Designing a minibinder against a MazG-related protein

The target was a MazG-related protein. Its site combined a helix, the loop following it and an exposed strand edge, which an 88-residue minibinder faced mainly with a three-stranded sheet. All structures and binding outcomes here were computed, and none was measured in an experiment.

Target sequence: MHHLAVQWIVGLLRDRNIPFLICGGLAAKGYGSERDLNDIDLFVPGECFWSVVEAGQKFVSKAAAHRREEGWDLTYVQFKYEGVKVEVGSSDGPRIFDANRQTWVPLSIDFSRYATVSLLGIELPLMLKEDLVHYKTALSRPVDIEDVCAIRESE

Starting binder: RRIKIPPSLIPVFEAAAKARAKARGYELKLFYKDDPESAFLSVALRDEGGKEYFFDITGKYEAETEEEAREAAREFMEAGLEAIRERQ

The predicted pose of the binder on its target:
Amino acid sequence: MHHLAVQWIVGLLRDRNIPFLICGGLAAKGYGSERDLNDIDLFVPGECFWSVVEAGQKFVSKAAAHRREEGWDLTYVQFKYEGVKVEVGSSDGPRIFDANRQTWVPLSIDFSRYATVSLLGIELPLMLKEDLVHYKTALSRPVDIEDVCAIRESE
Amino acid sequence: RRIKIPPSLIPVFEAAAKARAKARGYELKLFYKDDPESAFLSVALRDEGGKEYFFDITGKYEAETEEEAREAAREFMEAGLEAIRERQ
């Protein structure tokens, strides 16, 4: 059902002319990761985040809020559509815990830095490979390491 | 545990929070759902520059009367504004 959830969120954003960047596991699959896709992860501009929460309010499964968890310090909302979790992050001030530096570092989201890749039958703007690898390398959770290794091997 | 402000008092909380937010230069929006399968209470504050701050306050405040709902709104606004200052 990932196709339906991606189609839903992309339709919501494109109908409103809201730019976005696919990240996380779906972006990693676009660059060669082979692990099963779980959540759909993406960023929207901070100035658009309020309106995204409003537009998707029917499907909110975790309240929009600033949270610090699992190496992320960001504002995000979780939707659930057709049994699939869709997590939309605000580009306004996200930080990640850099495992090598043992400190929180800002993560800059640049919506002009993307690769267009067809996934699930949909053309999607993926965070550039090097930006994706960079933040996953910093986070260094087991799934991040798995994605980075798979991406590098597919080069 | 779930939302501890009864549905009938959510508008009282929202109105009081909005009035306090406006006095401090913020627009306030409340995102609320109280269904059997999903319940949340989230508040967003937007400053004059358009910067937005989101708070999940599900289960953090309780009220049984209108006066208590207004006091909960005051408490939220004090905590929320403090959190915003700490980020700056």
């Amino acid at each position: 059902m990932h196709h339906l959830a991606v189609q839903w969120i992309v339709g919501l954003l494109r109908d409103r002319n809201i730019p976005f960047l696919i990240c996380g596991g779906l972006a990693a699959k676009g660059y060669g990761s082979e692990r099963d896709l779980n959540d759909i992860d993406l960023f929207v501009p901070g100035e658009c985040f309020w309106s995204v929460v409003e537009a998707g309010q029917k499907f909110v499964s975790k309240a929009a809020a600033h949270r610090r968890e699992e190496g992320w310090d960001l504002t995000y909302v979780q939707f659930k559509y057709e049994g699939v979790k869709v997590e939309v992050g605000s580009s306004d001030g996200p930080r990640i815990f850099d495992a090598n530096r043992q400190t929180w570092v800002p993560l800059s989201i640049d919506f002009s830095r993307y690769a267009t890749v067809s996934l699930l039958g949909i053309e999607l703007p993926l965070m550039l490979k090097e930006d994706l690898v960079h933040y996953k390398t910093a986070l260094s959770r087991p799934v991040d390491i798995e994605d980075v290794c798979a991406i590098r091997e597919s080069e | 545990r779930r939302i501890k402000i009864p549905p009938s008092l959510i508008p009282v909380f929202e109105a009081a929070a909005k009035a306090r937010a406006k006095a401090r230069g913020y627009e306030l929006k409340l995102f609320y759902k109280d269904d059997p399968e999903s319940a949340f209470l989230s508040v967003a504050l937007r400053d004059e520059g358009g910067k937005e701050y989101f708070f999940d306050i599900t289960g953090k405040y309780e009220a049984e009367t209108e006066e208590e709902a207004r006091e909960a709104a005051r408490e939220f606004m004090e905590a929320g504004l403090e959190a915003i200052r700490e980020r700056q």

Each mutant was made from the best design so far, called the template, and compared with it. Mutated positions belong to the binder, and the residues they touch belong to the target.

S38→D + F40→Y changed a loop serine that grazed V60 and S61, and a second-strand phenylalanine lying on V60 and A63. With these mutations, the predicted result was an improvement in binding, and the mutant became the template. D38 rested on S61 and formed a salt bridge with K80, while Y40 kept the ring contacts and hydrogen-bonded to the Q57 backbone. Either new polar link could have helped.

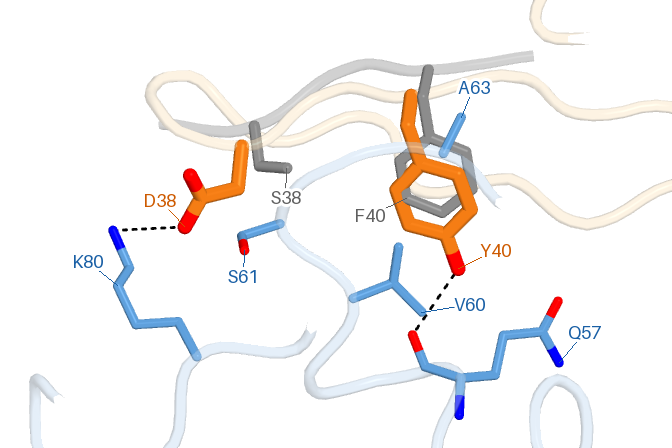
S38→D + F40→Y near target Q57, V60, S61, A63 and K80, with old side chains gray, new ones orange and target residues blue. Here and below, any dashes link polar atoms that lie close in one sampled model; the text counts only contacts that most of the models share.

In L41→I + A44→G + A83→E, the second-strand L41 had skimmed A63, A44 had packed against W50, and the helical A83 had no lasting target contact. The mutant was predicted to be a tighter binder than the template and replaced it. G44 only brushed W50, and I41 and E83 added no contacts. The binder's S42 settled against A63 and A64, and its K33 against K58, so a small change in seating may have been responsible.

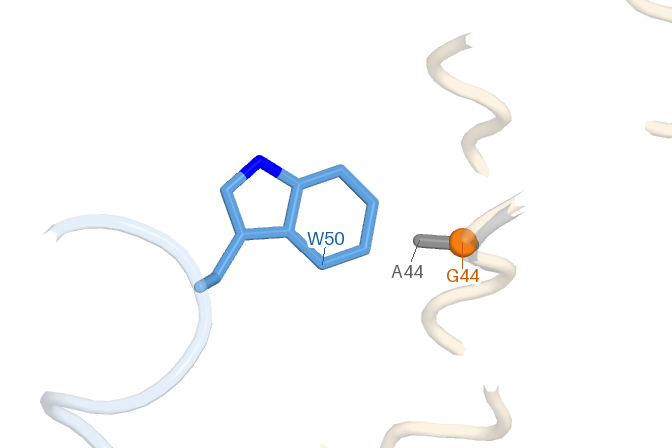
A44→G beside target W50.

F54→Y + D56→W altered the third strand. F54 had lain among F49, W50, A64, A65 and T75, sharing a backbone hydrogen bond with H66, while D56 had touched A63 and paired with R67. This mutant was likely to bind much less avidly than the template. Y54 lost W50, W56 could not make the salt bridge, and the links to K80 and the Q57 backbone disappeared. The added bulk probably displaced the sheet.

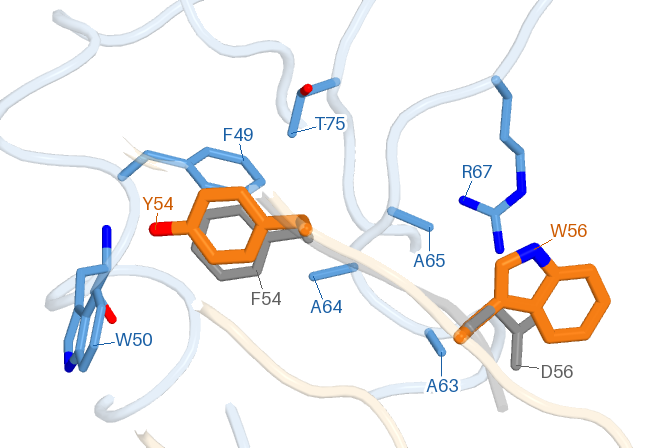
F54→Y + D56→W with target F49, W50, A63, A64, A65, R67 and T75.

G44→I + L45→I replaced second-strand neighbors that had made only glancing contact with W50. In predicted binding, the template held a large advantage. I44 packed on W50 and I45 made no steady contact, but the binder's K29 lost E54 and its F31 lost V53. A branched side chain at 44 may have wedged the sheet away from the target helix.

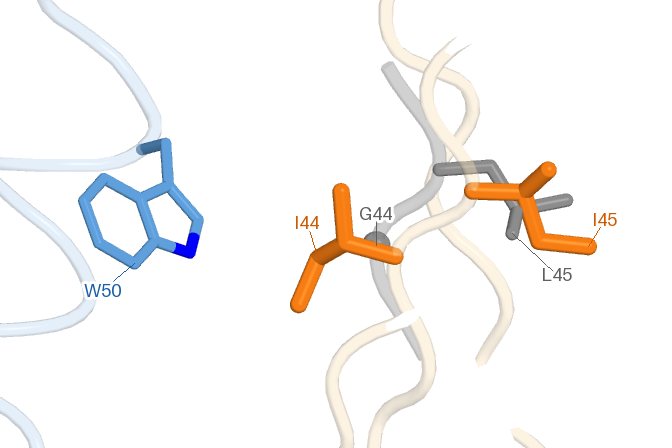
G44→I + L45→I beside target W50.

K33→I + Y40→H + K51→R touched every strand. K33 had hydrogen-bonded to the K58 and V60 backbones, Y40 had engaged Q57, V60 and A63, and K51 had paired with D92. The computed result was a large loss of binding. I33 touched only V60, H40 only A63, and R51 nothing steadily, while the binder's D38 let go of K80. Losing the hydrogen bonds to the target backbone was a plausible cause, since isoleucine has no side-chain donor and histidine is shorter than tyrosine.

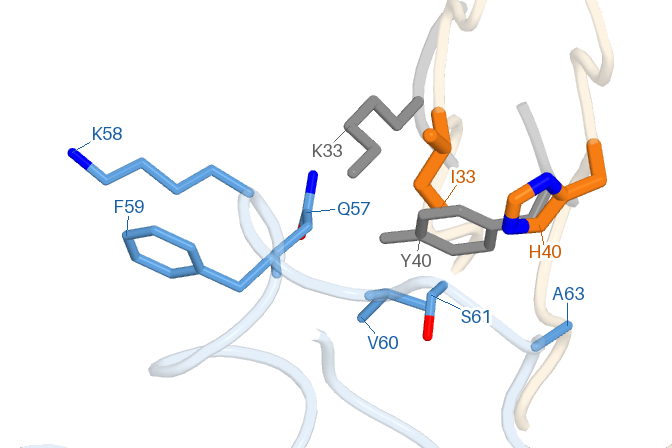
K33→I + Y40→H with target Q57, K58, F59, V60, S61 and A63.

F31→N + K33→Y + F54→I removed the first-strand ring that covered W50, V53, E54 and Q57, the lysine bonded to the K58 and V60 backbones, and the ring beside F49 and W50. The mutant was modelled as a far looser binder. N31 reached only W50, Y33 lay on Q57 and K58 without the hydrogen bonds, and I54 kept its predecessor's partners. The first-strand mutations seemed the likelier culprits.

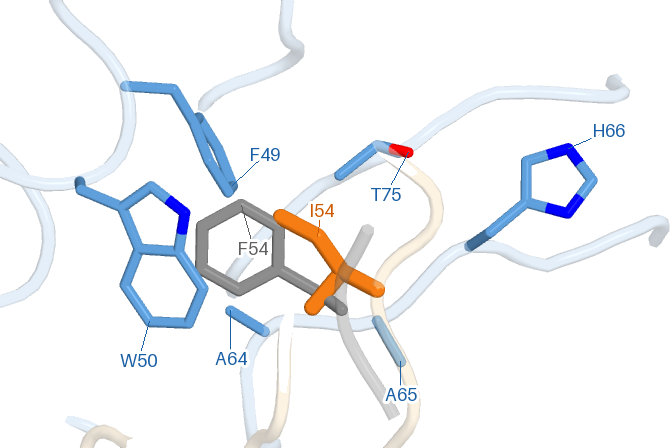
F54→I among target F49, W50, A64, A65, H66 and T75.

F31→Y + D38→E + Y40→L changed the ring on the target helix, the partner of K80 and the donor to the Q57 backbone. This mutant was expected to bind much less avidly than the template. It could not be placed reliably on the target, so its contacts were unknown, though leucine could not have supplied the hydrogen bond of Y40.

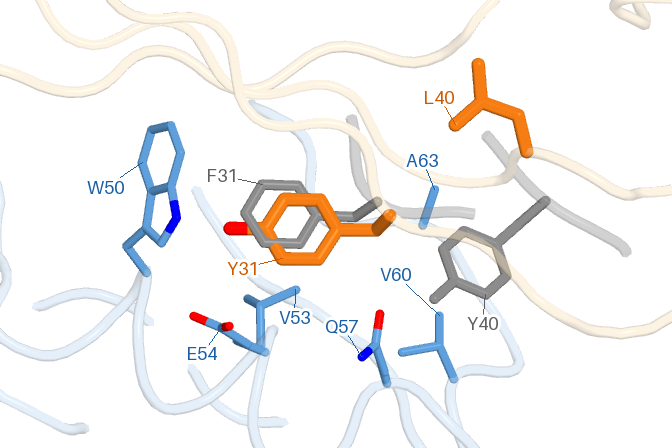
F31→Y and Y40→L with target W50, V53, E54, Q57, V60 and A63.

E27→K + F54→L reversed a first-strand charge that now only skirted W50 and replaced the ring beside F49 and W50. The predicted advantage went to the template. K27 stayed peripheral and L54 kept the same partners, but the binder's F31 slipped off E54 and Q57. Leucine may have filled the space less well than a flat ring, although its effect was not isolated.

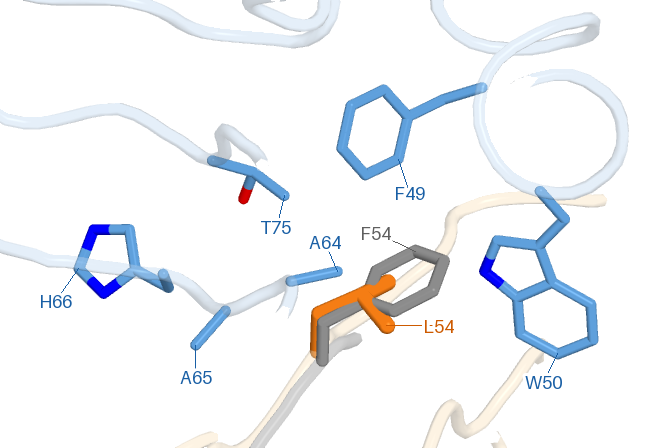
F54→L among target F49, W50, A64, A65, H66 and T75.

F31→M + E52→L exchanged the ring on the target helix and a third-strand glutamate that leaned on W50. The modelled result was a loss of binding. M31 reached the same residues as the ring, L52 hardly met W50, and the binder's K29 lost E54. A flexible methionine may have supported this region less firmly.

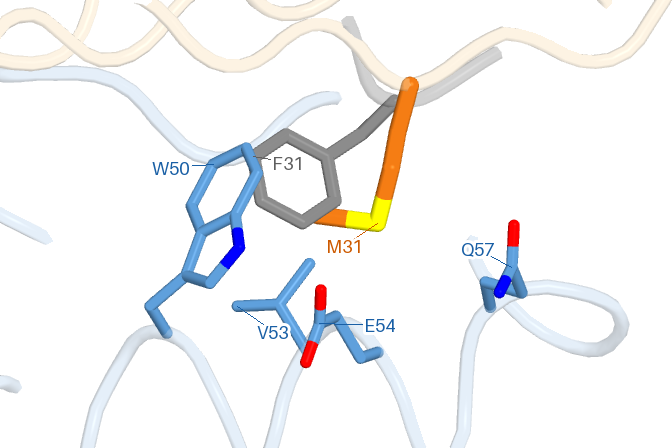
F31→M against target W50, V53, E54 and Q57.

In P7→I + V43→A + E52→D, only E52 had a steady target contact, with W50, while P7 sat in the first helix and V43 in the second strand. The mutant was predicted to be a tighter binder and became the template. D52 still lay against W50, and I7 and A43 stayed clear of the target. The contacts did not explain the gain.

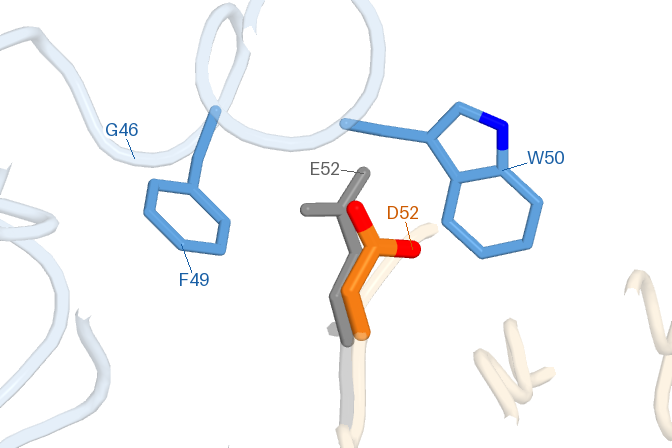
E52→D near target G46, F49 and W50.

F31→I + D38→S replaced the ring on the target helix and the aspartate paired with K80. This mutant was likely to bind far less avidly than the template. I31 kept the ring's partners, but S38 made no steady contact, and the binder's K29 and K33 lost their links to E54 and the K58 backbone. Both the missing charge and the changed shape at 31 could have contributed.

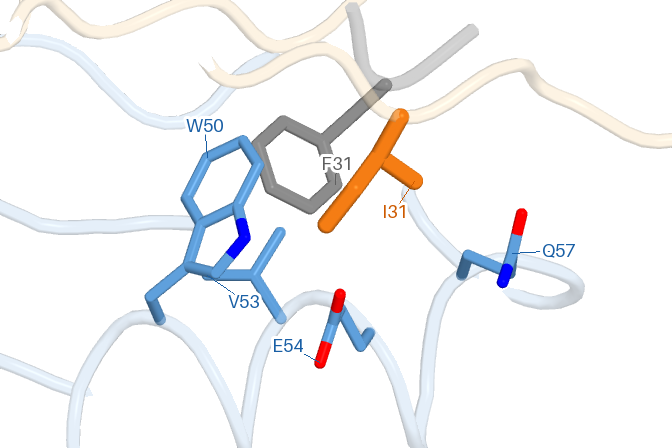
F31→I against target W50, V53, E54 and Q57.

L9→A + K51→R changed a first-helix leucine with no steady target contact and the lysine paired with D92. Predicted binding was about tied, and the template was retained. R51 kept the salt bridge and also packed on D92, suggesting that either positive side chain could serve when its surroundings were intact.

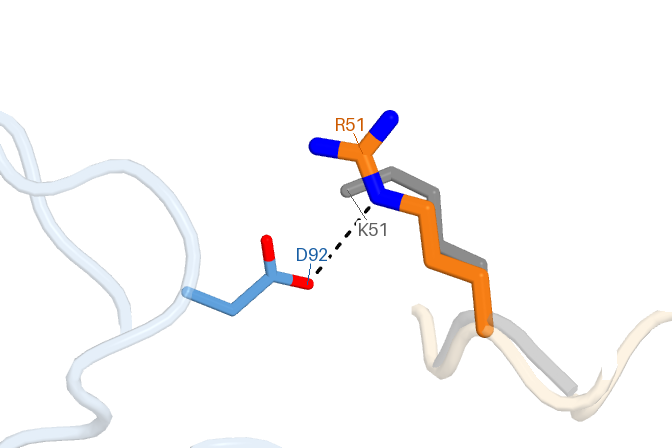
K51→R beside target D92.

F54→L + D56→N + R87→Q altered the residues facing the target's strand edge: the ring at A64 and A65, the partner of R67, and a second-helix arginine resting on H66. The computed result was a large loss of binding, with no dependable binding arrangement. Leucine at 54 had cost less in an earlier mutant, which cast suspicion on the charges removed at 56 and 87.

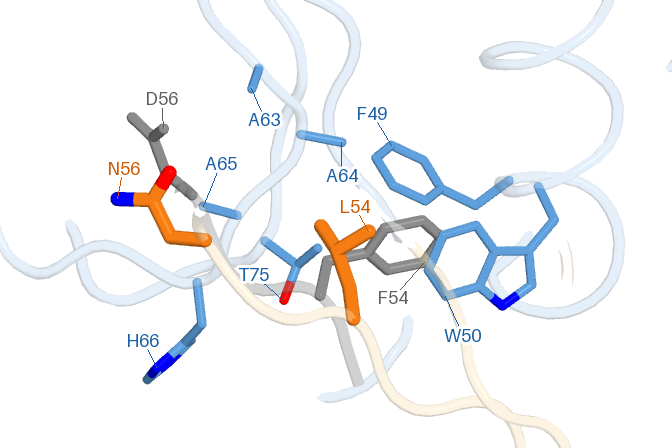
F54→L and D56→N with target F49, W50, A63, A64, A65, H66 and T75.

K29→E + F31→I + G44→K changed the first-strand lysine that touched W50 and paired with E54, the neighboring ring, and the glycine close to W50. The mutant was predicted to be a much looser binder, and its position on the target was uncertain. E29 might have repelled E54, and K44 might have crowded W50.

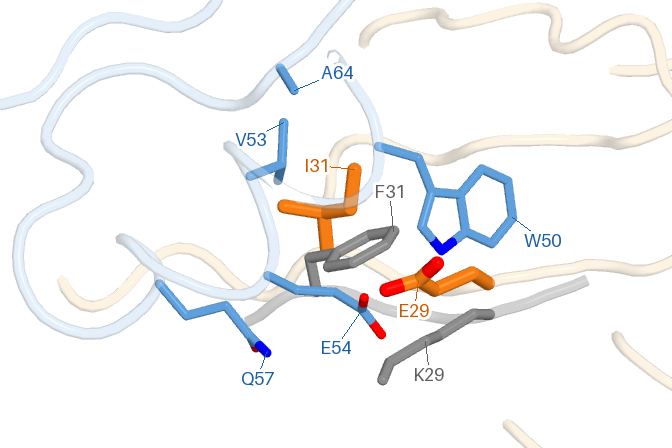
K29→E and F31→I, laid onto the template's pose, with target W50, V53, E54, Q57 and A64.

D52→I + F55→V replaced the aspartate on W50 and a third-strand ring that only brushed A64 and A65. This mutant was expected to bind less avidly than the template. I52 touched E47 as well as W50, and V55 remained marginal, but the binder's S42 stopped packing on A63 and A64. Extra hydrophobic contact at 52 apparently did not make up for changes elsewhere.

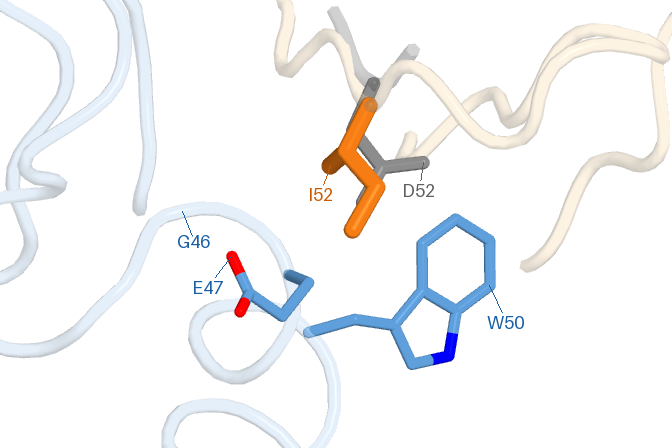
D52→I near target G46, E47 and W50.

G44→A + F55→Q changed residues at the fringe of the contact, near W50 and near A64 and A65 respectively. The prediction was roughly a tie, so the template stayed. A44 packed on W50 and Q55 hardly touched the target, while the binder's K29 lost its salt bridge with E54. There seemed to be room for a methyl group at 44, and that salt bridge appeared dispensable here.

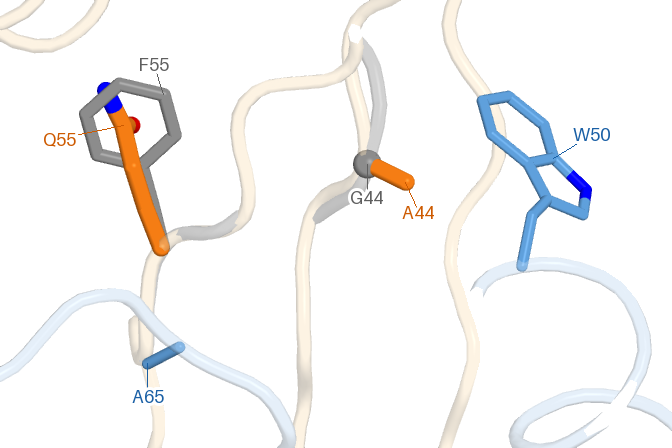
G44→A + F55→Q with target W50 and A65.

S42→L + D56→V replaced a second-strand serine hydrogen-bonded to the A64 backbone and the aspartate paired with R67. The modelled result was a large loss of binding, and no trustworthy placement emerged. Neither hydrophobic side chain could make the original polar bond, and leucine may also have been too large beside A63 and A64.

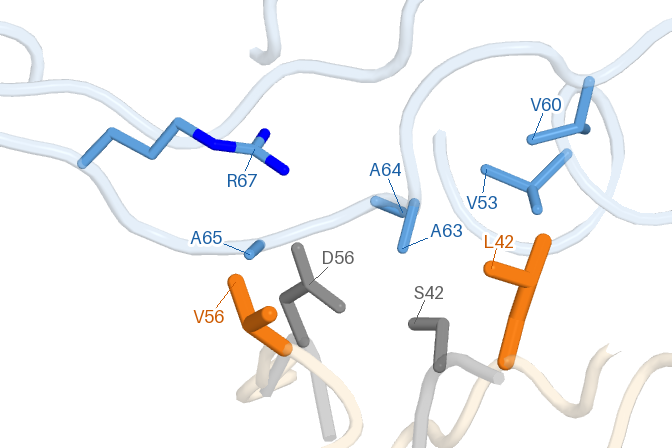
S42→L + D56→V with target V53, V60, A63, A64, A65 and R67.

The best design carried P7→I + S38→D + F40→Y + L41→I + V43→A + A44→G + E52→D + A83→E. It was predicted to bind far better than the starting binder, through a confidently modelled interface.

Final binder: RRIKIPISLIPVFEAAAKARAKARGYELKLFYKDDPEDAYISAGLRDEGGKDYFFDITGKYEAETEEEAREAAREFMEAGLEEIRERQ

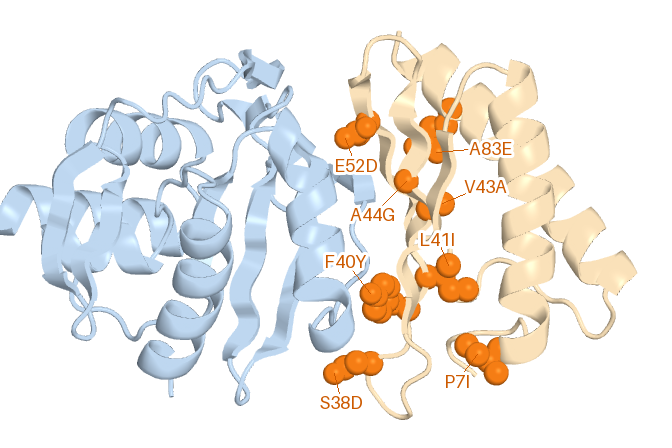
The final complex, with the target pale blue, the binder pale orange and side chains that differ from the start as orange spheres.

The predictions favored a binder with phenylalanines at 31 and 54, one covering the target helix from W50 to Q57 and the other lying among F49, W50, A64 and A65, with its backbone bonded to H66. Around these rings, they favored side chains that hydrogen-bond to the target backbone: K33 to K58 and V60, Y40 to Q57, and S42 to A64. Complementary charges completed the interface, with aspartates at 38 and 56 facing K80 and R67, and lysine or arginine at 51 facing D92. Beside W50, the preferred residues were glycine or alanine at 44 and an acidic side chain at 52.

The changes to avoid, by these predictions, were replacing either ring, adding bulk at 44, and trading the polar anchors for hydrophobic side chains. Because the mutations always came in groups, these preferences were inferences rather than tests of single positions.